# Editing a minibinder against a DUF7662 domain

The surface this binder covers has two neighboring parts: a loop with an exposed phenylalanine beside a few strands, and a largely helical stretch that mixes aromatic, polar and acidic side chains. It belongs to a DUF7662 domain-containing protein from a Dehalococcoidia bacterium.

Target: MEINCLVCGKAIEIPQFIDTDNYDGQINCPACKSLLQVRLFGSKLRRYEVVERGAVAAESNPGQVVGGEIDVESIARYNPLRDYLATYRAAQLNMTFEHIEHIIEAKLETAAYTFKSWWENDRENPQAIAWLEAGWEVEDVDMQRRGVVFKRAKTRQPHS

Starting binder, a helical design of 79 residues: SRAERARRRRAERFYERNRDELLRLYREAIAKRGGPPSLDTFSFTLYKYYVKRFGQRNADSIADIFEEIARRVMEEARQ

Predicted starting complex, target first:
């Protein structure tokens, strides 16, 4: 099922995990990032309105397609955490998710509360770039108590 | 619990609609790692895949069921 975005006019394929027989909720336009309220019933669009306009397609010119580029804004979101950790001098730091949110002045992503693996020390994850660049690693995470243990990264030197 | 049963039903419907893709992703994860991933690792792998396909907000709307989807895929792969 497809609908035309009310903001940018591009076709939106309704994600397959949305039940088009009975859905009342929001979808995100992948082109312009606008948030759209939709009411789907019997595979028909019954109500359709803009909740939040996306900044990208509403103001952008038709531009060059840039596939596979790193999302700089996703990395930049965590710069305050990187800077905080870079100046902290102890060998270990225990933080709550809420303390991290205070430092970055924003809510952590849903994934941070959902997946233990979000906290892995993998440079493919934007959040991990922040603590790894600061010289720290996540040693442990408690998803129930919402706490993280950071330890200073050991420099692993080849023996030879 | 009632909430857990509801998540399980949602995950089963998702699995039925996307079976071939999910099994392919699991086989690819095994091949890349040289062995099966943990439940947590595969759950997050699936989440990241669907973020790329449908965007973060859409993937977040079902983030609560990816563990159950991953479990279902891993169970199927053992048969």
């Amino acid at each position: 099922m497809e609908i035309n975005c009310l903001v940018c006019g591009k076709a939106i394929e309704i994600p397959q995990f949305i039940d088009t027989d009975n859905y009342d909720g929001q979808i995100n336009c992948p082109a312009c990032k606008s948030l759209l309220q939709v009411r789907l019933f019997g595979s028909k669009l019954r109500r359709y309105e803009v909740v939040e306009r996306g900044a990208v397609a509403a103001e952008s010119n038709p531009g060059q397609v840039v596939g596979g580029e790193i999302d700089v804004e996703s990395i930049a979101r965590y710069n305050p955490l990187r800077d905080y950790l870079a100046t902290y001098r102890a060998a270990q730091l225990n933080m709550t998710f809420e303390h991290i949110e205070h430092i970055i002045e924003a809510k952590l992503e849903t994934a941070a509360y959902t997946f233990k693996s979000w906290w892995e020390n993998d440079r493919e994850n934007p959040q991990a770039i922040a603590w790894l660049e600061a010289g720290w690693e996540v040693e442990d995470v408690d998803m129930q108590r919402r706490g993280v243990v950071f330890k200073r990264a050991k420099t692993r030197q080849p023996h030879s | 619990s009632r909430a857990e049963r509801a998540r399980r039903r949602r995950a089963e419907r998702f699995y039925e609609r996307n079976r071939d893709e999910l099994l392919r992703l699991y086989r690819e994860a095994i091949a890349k790692r040289g062995g099966p991933p943990s439940l947590d690792t595969f759950s997050f792998t699936l989440y990241k895949y669907y973020v790329k396909r449908f965007g973060q907000r859409n993937a977040d709307s079902i983030a609560d069921i990816f563990e159950e989807i991953a479990r279902r895929v891993m169970e199927e792969a053992r048969q």

Nothing here has been measured in a lab: the structures and all effects on binding are a model's predictions. Each mutant is made from the current lead, the best design so far, and compared with it.

1. Q56N, N58I and D60T alter binder helix 3, where Gln56 grazes the target's Glu109, Asn58 rests on its Pro15 and Phe17, and Asp60 meets its Thr110. The edits seem to diminish predicted affinity greatly. No reliable binding position emerges, so the cause is unclear.

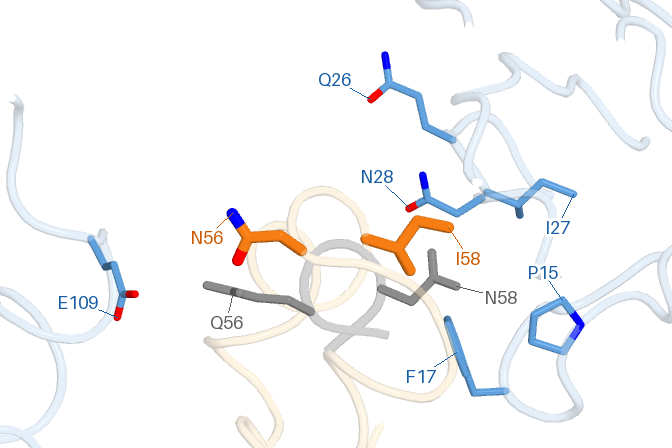
N58I and Q56N near target Pro15, Phe17 and Glu109, with old side chains gray, new ones orange and target residues blue. In every panel, a dashed line is a polar contact in that particular model; some don't hold up in repeat predictions, and the text doesn't count them.

2. R17L, F44K and A59V replace an arginine hydrogen-bonded to the target's Gln16 backbone, a phenylalanine against its Phe115, Ser117 and Trp118, and an alanine near its Phe17. This mutant, set against the current lead, is a much weaker predicted binder. Its placement is uncertain, plausibly because charged lysine suits the aromatic patch poorly.

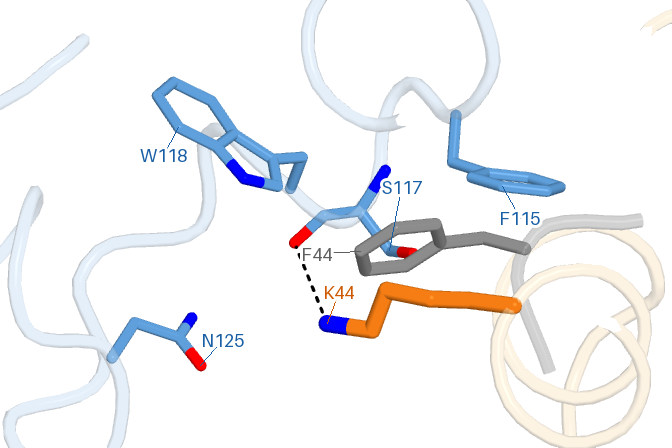
F44K beside target Phe115, Ser117 and Trp118.

3. F14G and I62L change two residues lying against the target's Phe17, while K48A trims a lysine near its Asn125. Where these edits are made, predicted affinity slips. The binder shifts, Gly14 and Leu62 only skim target Phe17, and binder Phe54 and Asn58 lose their packing there. Poorer cover of that ring may be the cost.

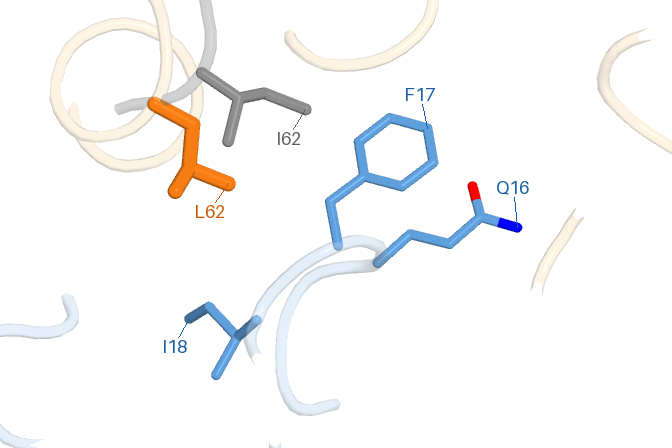
I62L beside target Gln16, Phe17 and Ile18.

4. D40E, F44P and Q56Y replace the binder's aromatic Phe44 and two light contacts, Asp40 by target Lys116 and Ser117, and Gln56 by target Glu109. Following these edits, the binder is expected to bind far more weakly. It finds no dependable position; proline removes the ring and probably distorts helix 2.

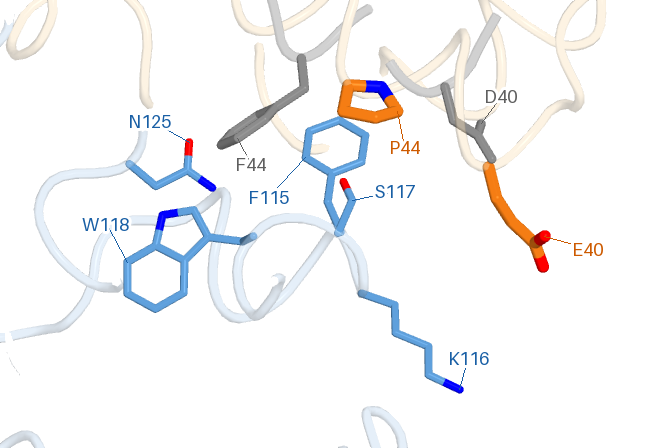
F44P and D40E near target Phe115, Lys116, Ser117 and Trp118.

5. R17E reverses the charge next to the target's Gln16, T41R enlarges a residue brushing its Ser117 and Glu120, and A70E changes one outside the interface. Predicted status: affinity diminished versus the current lead. The complex is too uncertain for contacts to explain why.

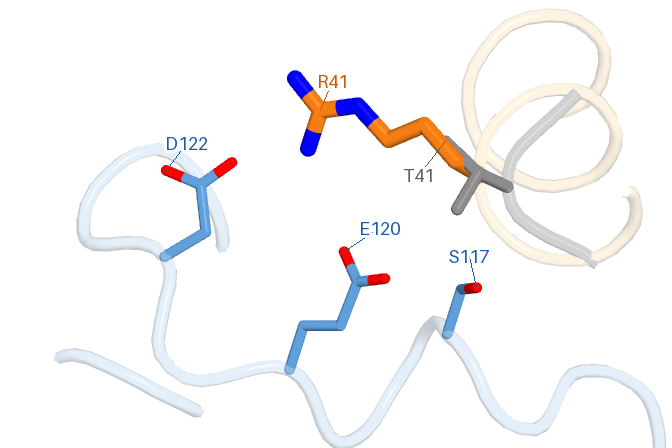
T41R, overlaid on the earlier pose, near target Ser117, Glu120 and Asp122.

6. D40N and D60N neutralize aspartates near the target's Lys116 and Thr110, and S61E puts an acid where serine grazes its Phe17. The edits seem to cut modelled affinity sharply. No clear binding arrangement remains, perhaps because the charges now match the surface less well.

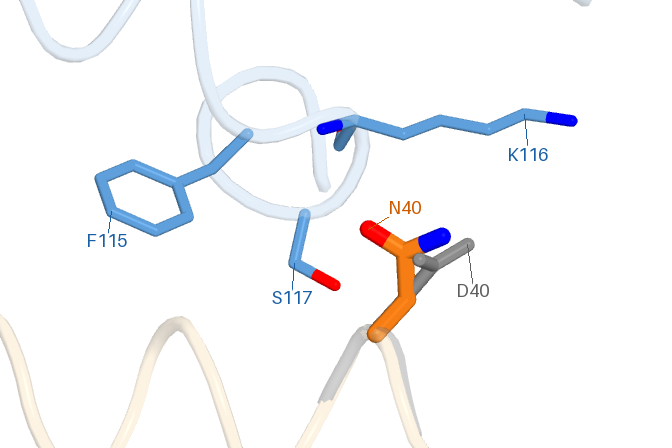
D40N, overlaid on the earlier pose, near target Phe115, Lys116 and Ser117.

7. F44L, A59R and D60N change residues facing the target's Phe115 and Trp118, its Phe17 and its Thr110, respectively. Set against the current lead, this mutant is predicted to be a far weaker binder. It cannot be placed reliably. Leucine may be a poor substitute for a flat ring, though the other edits could also be responsible.

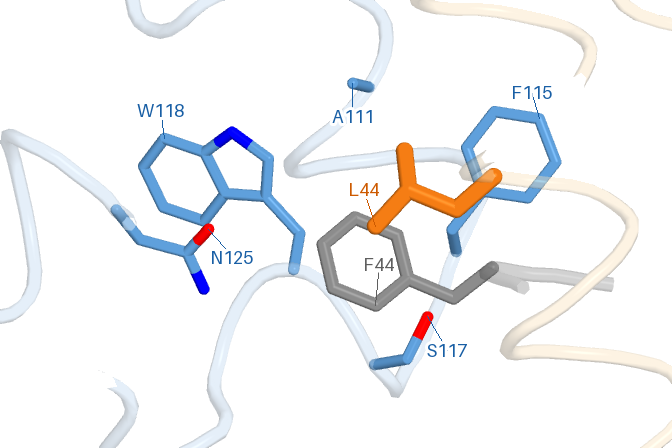
F44L among target Ala111, Phe115 and Trp118.

8. Y47V shrinks a tyrosine lying on the target's Ala111 and Phe115, while K48Y and S61F put rings at light contacts with its Asn125 and Phe17. With these edits made, computed affinity drops. The binder sits elsewhere, with Val47 on target Leu45 and Tyr48 on target Asn4 and Leu6, suggesting that the original fit is disrupted.

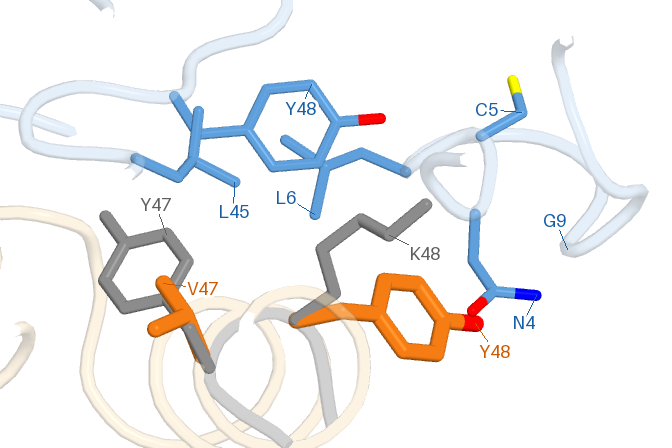
K48Y and Y47V near target Asn4, Leu6 and Leu45, with the old binder overlaid.

9. T41F, T45I and Q56K replace a threonine brushing the target's Ser117 and Glu120, another with no lasting contact, and the glutamine near its Glu109. Following these edits, the binder is predicted to bind far more strongly, and all three are carried forward. Phe41 lies against target Glu120 and hydrogen-bonds through its own backbone to target Ser117, Lys56 forms a salt bridge with target Glu109, and Ile45 still has no steady partner. The binder shifts, pairing Arg33 with target Glu120 and seating Asp40 on target Phe115, while Arg17 loses its hydrogen bond. Added packing and charge pairing probably help, but no edit is isolated.

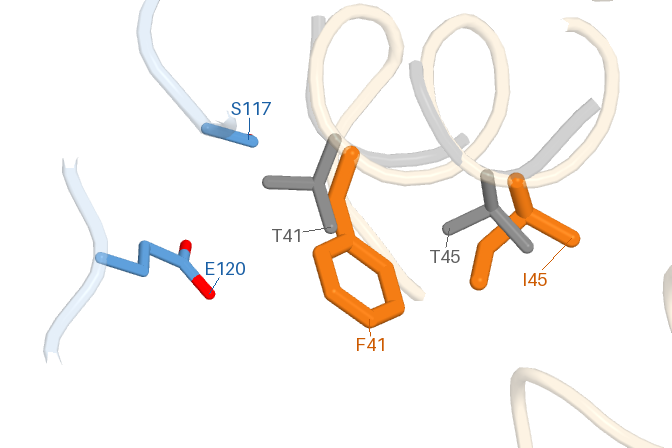
T41F and T45I with target Ser117 and Glu120, and the old binder overlaid.

10. D40T, F44I and V51F all fall in binder helix 2. Asp40 now hydrogen-bonds to the target's Ser117 and the backbone of its Lys116 and Ser117, Phe44 covers the aromatic patch, and Val51 has no regular partner. Predicted status: affinity greatly diminished versus the current lead. No convincing complex forms, possibly because threonine cannot reproduce the aspartate's bonds, nor isoleucine the ring's packing.

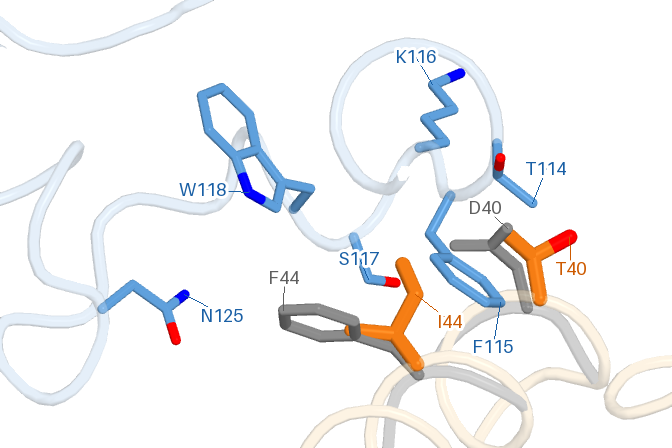
D40T and F44I, overlaid on the earlier pose, near target Phe115, Lys116, Ser117 and Trp118.

11. D40W, K56T and A63Q replace that hydrogen-bonding aspartate, the lysine paired with target Glu109, and an alanine grazing target Thr110, Thr114 and Phe115. The edits seem to reduce predicted affinity severely. Placement becomes unreliable. Tryptophan likely crowds a snug polar site, and threonine cannot keep the salt bridge.

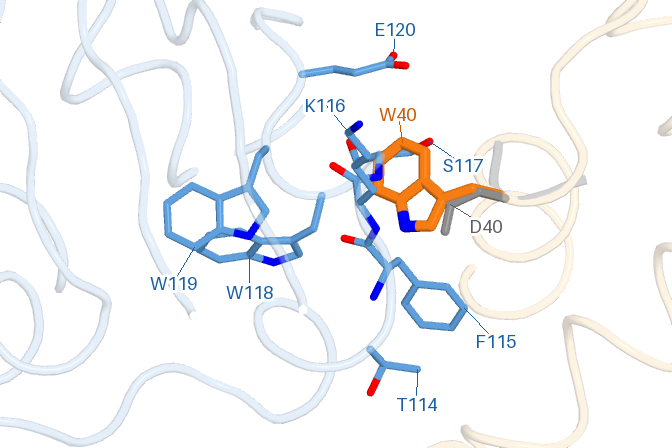
D40W, overlaid on the earlier pose, near target Phe115, Lys116 and Ser117.

12. K32L, F44Q and D60E change a lysine paired with the target's Asp122 and Glu124, the ring on its aromatic patch, and the aspartate on its Thr110. Compared with the current lead, this mutant is a much weaker binder in the model. Its position is unresolved; losing both charge pairing and aromatic packing is a plausible cause.

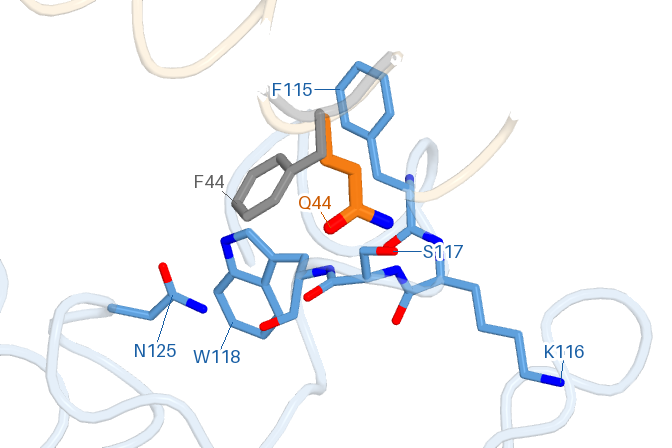
F44Q, overlaid on the earlier pose, near target Phe115, Trp118 and Asn125.

13. I30Y, F41E and S43G replace an isoleucine off the interface, the ring against target Glu120, and a serine on target Phe115. Where these edits are made, predicted affinity falls steeply. Glu41 and Gly43 keep only faint contacts, and the shifted binder loses the salt bridge from Arg33 to target Glu120. That target acid may repel the new glutamate.

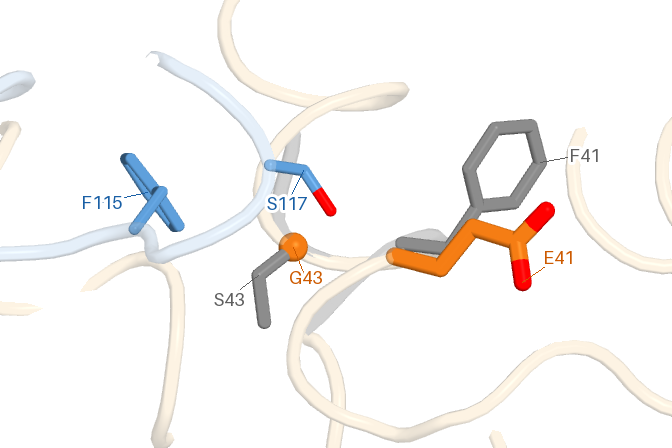
F41E and S43G near target Phe115 and Ser117, with the old binder overlaid.

14. K32L removes the charge paired with the target's Asp122 and Glu124, while S43K and F44H change two residues on its Phe115. Following these edits, the binder is expected to bind much more weakly. No trustworthy arrangement appears. Lysine may be too long for position 43, and histidine too polar for position 44.

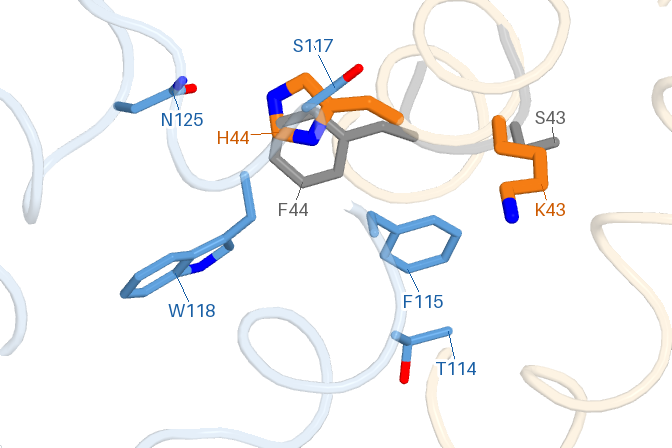
F44H and S43K, overlaid on the earlier pose, near target Thr114, Phe115 and Trp118.

15. R10L, F14I and R17E change helix 1 residues that make no lasting target contact in the current lead. Predicted status: affinity improved, and all three edits are kept. Leu10 settles on target Phe17, while Ile14 grazes that ring and Glu17 grazes target Gln16. As the binder shifts, Arg53 forms a salt bridge with target Glu13, Phe54 meets the same residue, and the Lys56 backbone hydrogen-bonds to target Asn28. The gain may come from both hydrophobic cover and repositioning. R17E also appears in mutant 5, a reminder that a group's outcome need not describe each edit.

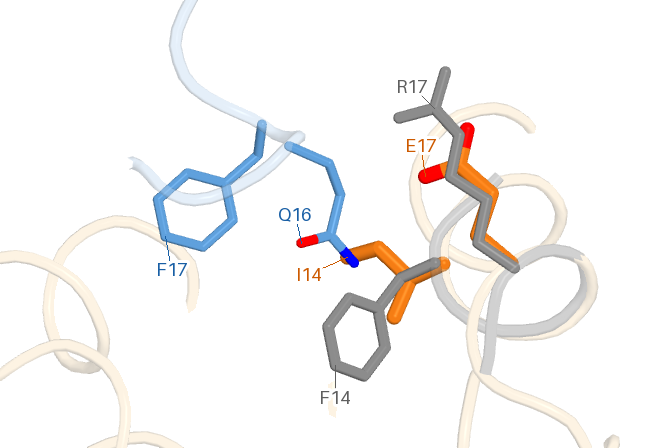
R17E and F14I near target Gln16 and Phe17, with the old binder overlaid.

16. N18D, D40N and Y47F make small changes to residues near the target's Gln16, bonded to its Lys116 and Ser117, and lying on its Ala111 and Phe115, respectively. They seem to diminish computed affinity greatly. The binding position is uncertain, perhaps because neutral asparagine accepts hydrogen bonds from the target backbone less well than aspartate.

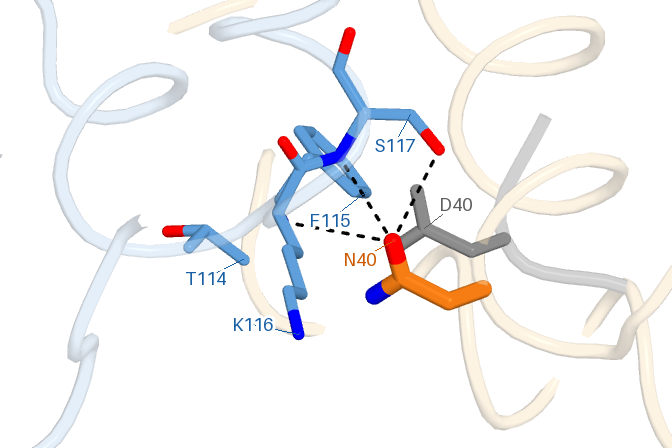
D40N beside target Phe115, Lys116 and Ser117.

17. Y47F, N58D and I62F alter the tyrosine on the target's Ala111 and Phe115, the asparagine on its Pro15, Phe17 and Ile27, and the isoleucine on its Phe17. Set against the current lead, this mutant is a far weaker predicted binder. Yet Phe47 keeps its partners, Asp58 bonds to the target's Asn28 backbone, and Phe62 also reaches target Ile18 and Tyr23. Binder Lys56 loses its hydrogen bond, but the contacts do not explain so large a drop.

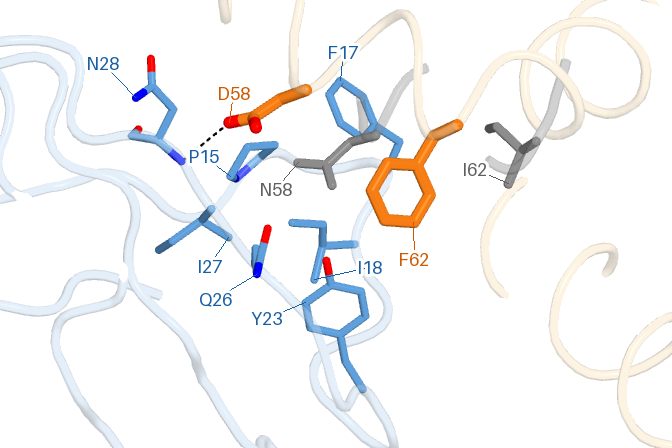
N58D and I62F among target Pro15, Phe17, Ile18, Tyr23 and Asn28.

18. F41L, F54E and D60H replace residues resting on the target's Ser117 and Glu120, its Glu13 and Pro15, and its Thr110, respectively. Where these edits are made, predicted affinity plunges. His60 gains a hydrogen bond to target Thr110, but Leu41 loses its packing on target Glu120 and Glu54 disengages. The shifted binder also loses contacts made by Leu10, Arg53 and Lys56. Repulsion between Glu54 and target Glu13 is a likely contributor.

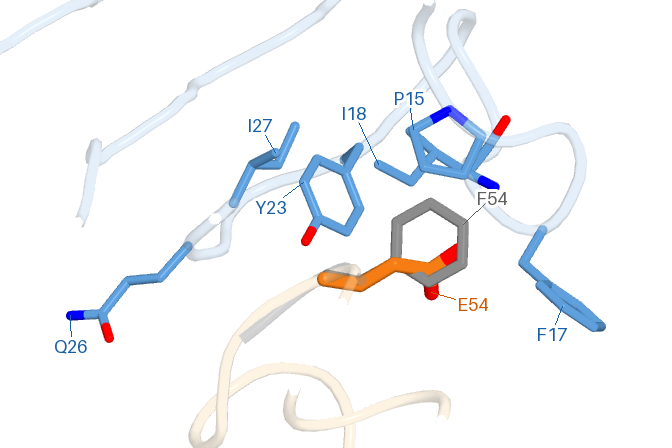
F54E with target Pro15, Phe17 and Ile27, and the old binder overlaid.

The best design is mutant 15, which carries R10L, F14I, R17E, T41F, T45I and Q56K. Its interface is modelled with confidence, and it is predicted to bind far better than the start.

Final sequence: SRAERARRRLAERIYEENRDELLRLYREAIAKRGGPPSLDFFSFILYKYYVKRFGKRNADSIADIFEEIARRVMEEARQ

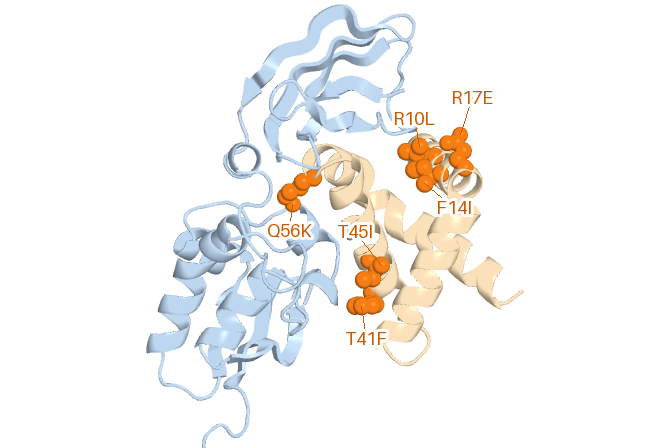
The final complex, with the target pale blue, the binder pale orange and side chains that differ from the start as orange spheres.

Because the edits come in groups, what this target wants at any one position is an inference. Along the target stretch from Ala111 to Glu120, the predictions favor a binder with Asp40 for hydrogen bonds, a small Ser43, and rings at Phe41, Phe44 and Tyr47. Around the target's Pro15 and Phe17, they favor hydrophobic cover from binder Leu10, Tyr50, Phe54 and Ile62, alongside a neutral Asn58. They also favor positive charges facing the target's acids: binder Lys32, Arg33, Lys52, Arg53 and Lys56 pair with target Glu124, Glu120, Glu69, Glu13 and Glu109, respectively.

The predictions disfavor acids at binder positions 41 and 54, next to target glutamates. They also favor leaving binder Asp40, Phe44 and Asp60 alone, since every mutant that replaces one, even conservatively, is predicted to bind far more weakly.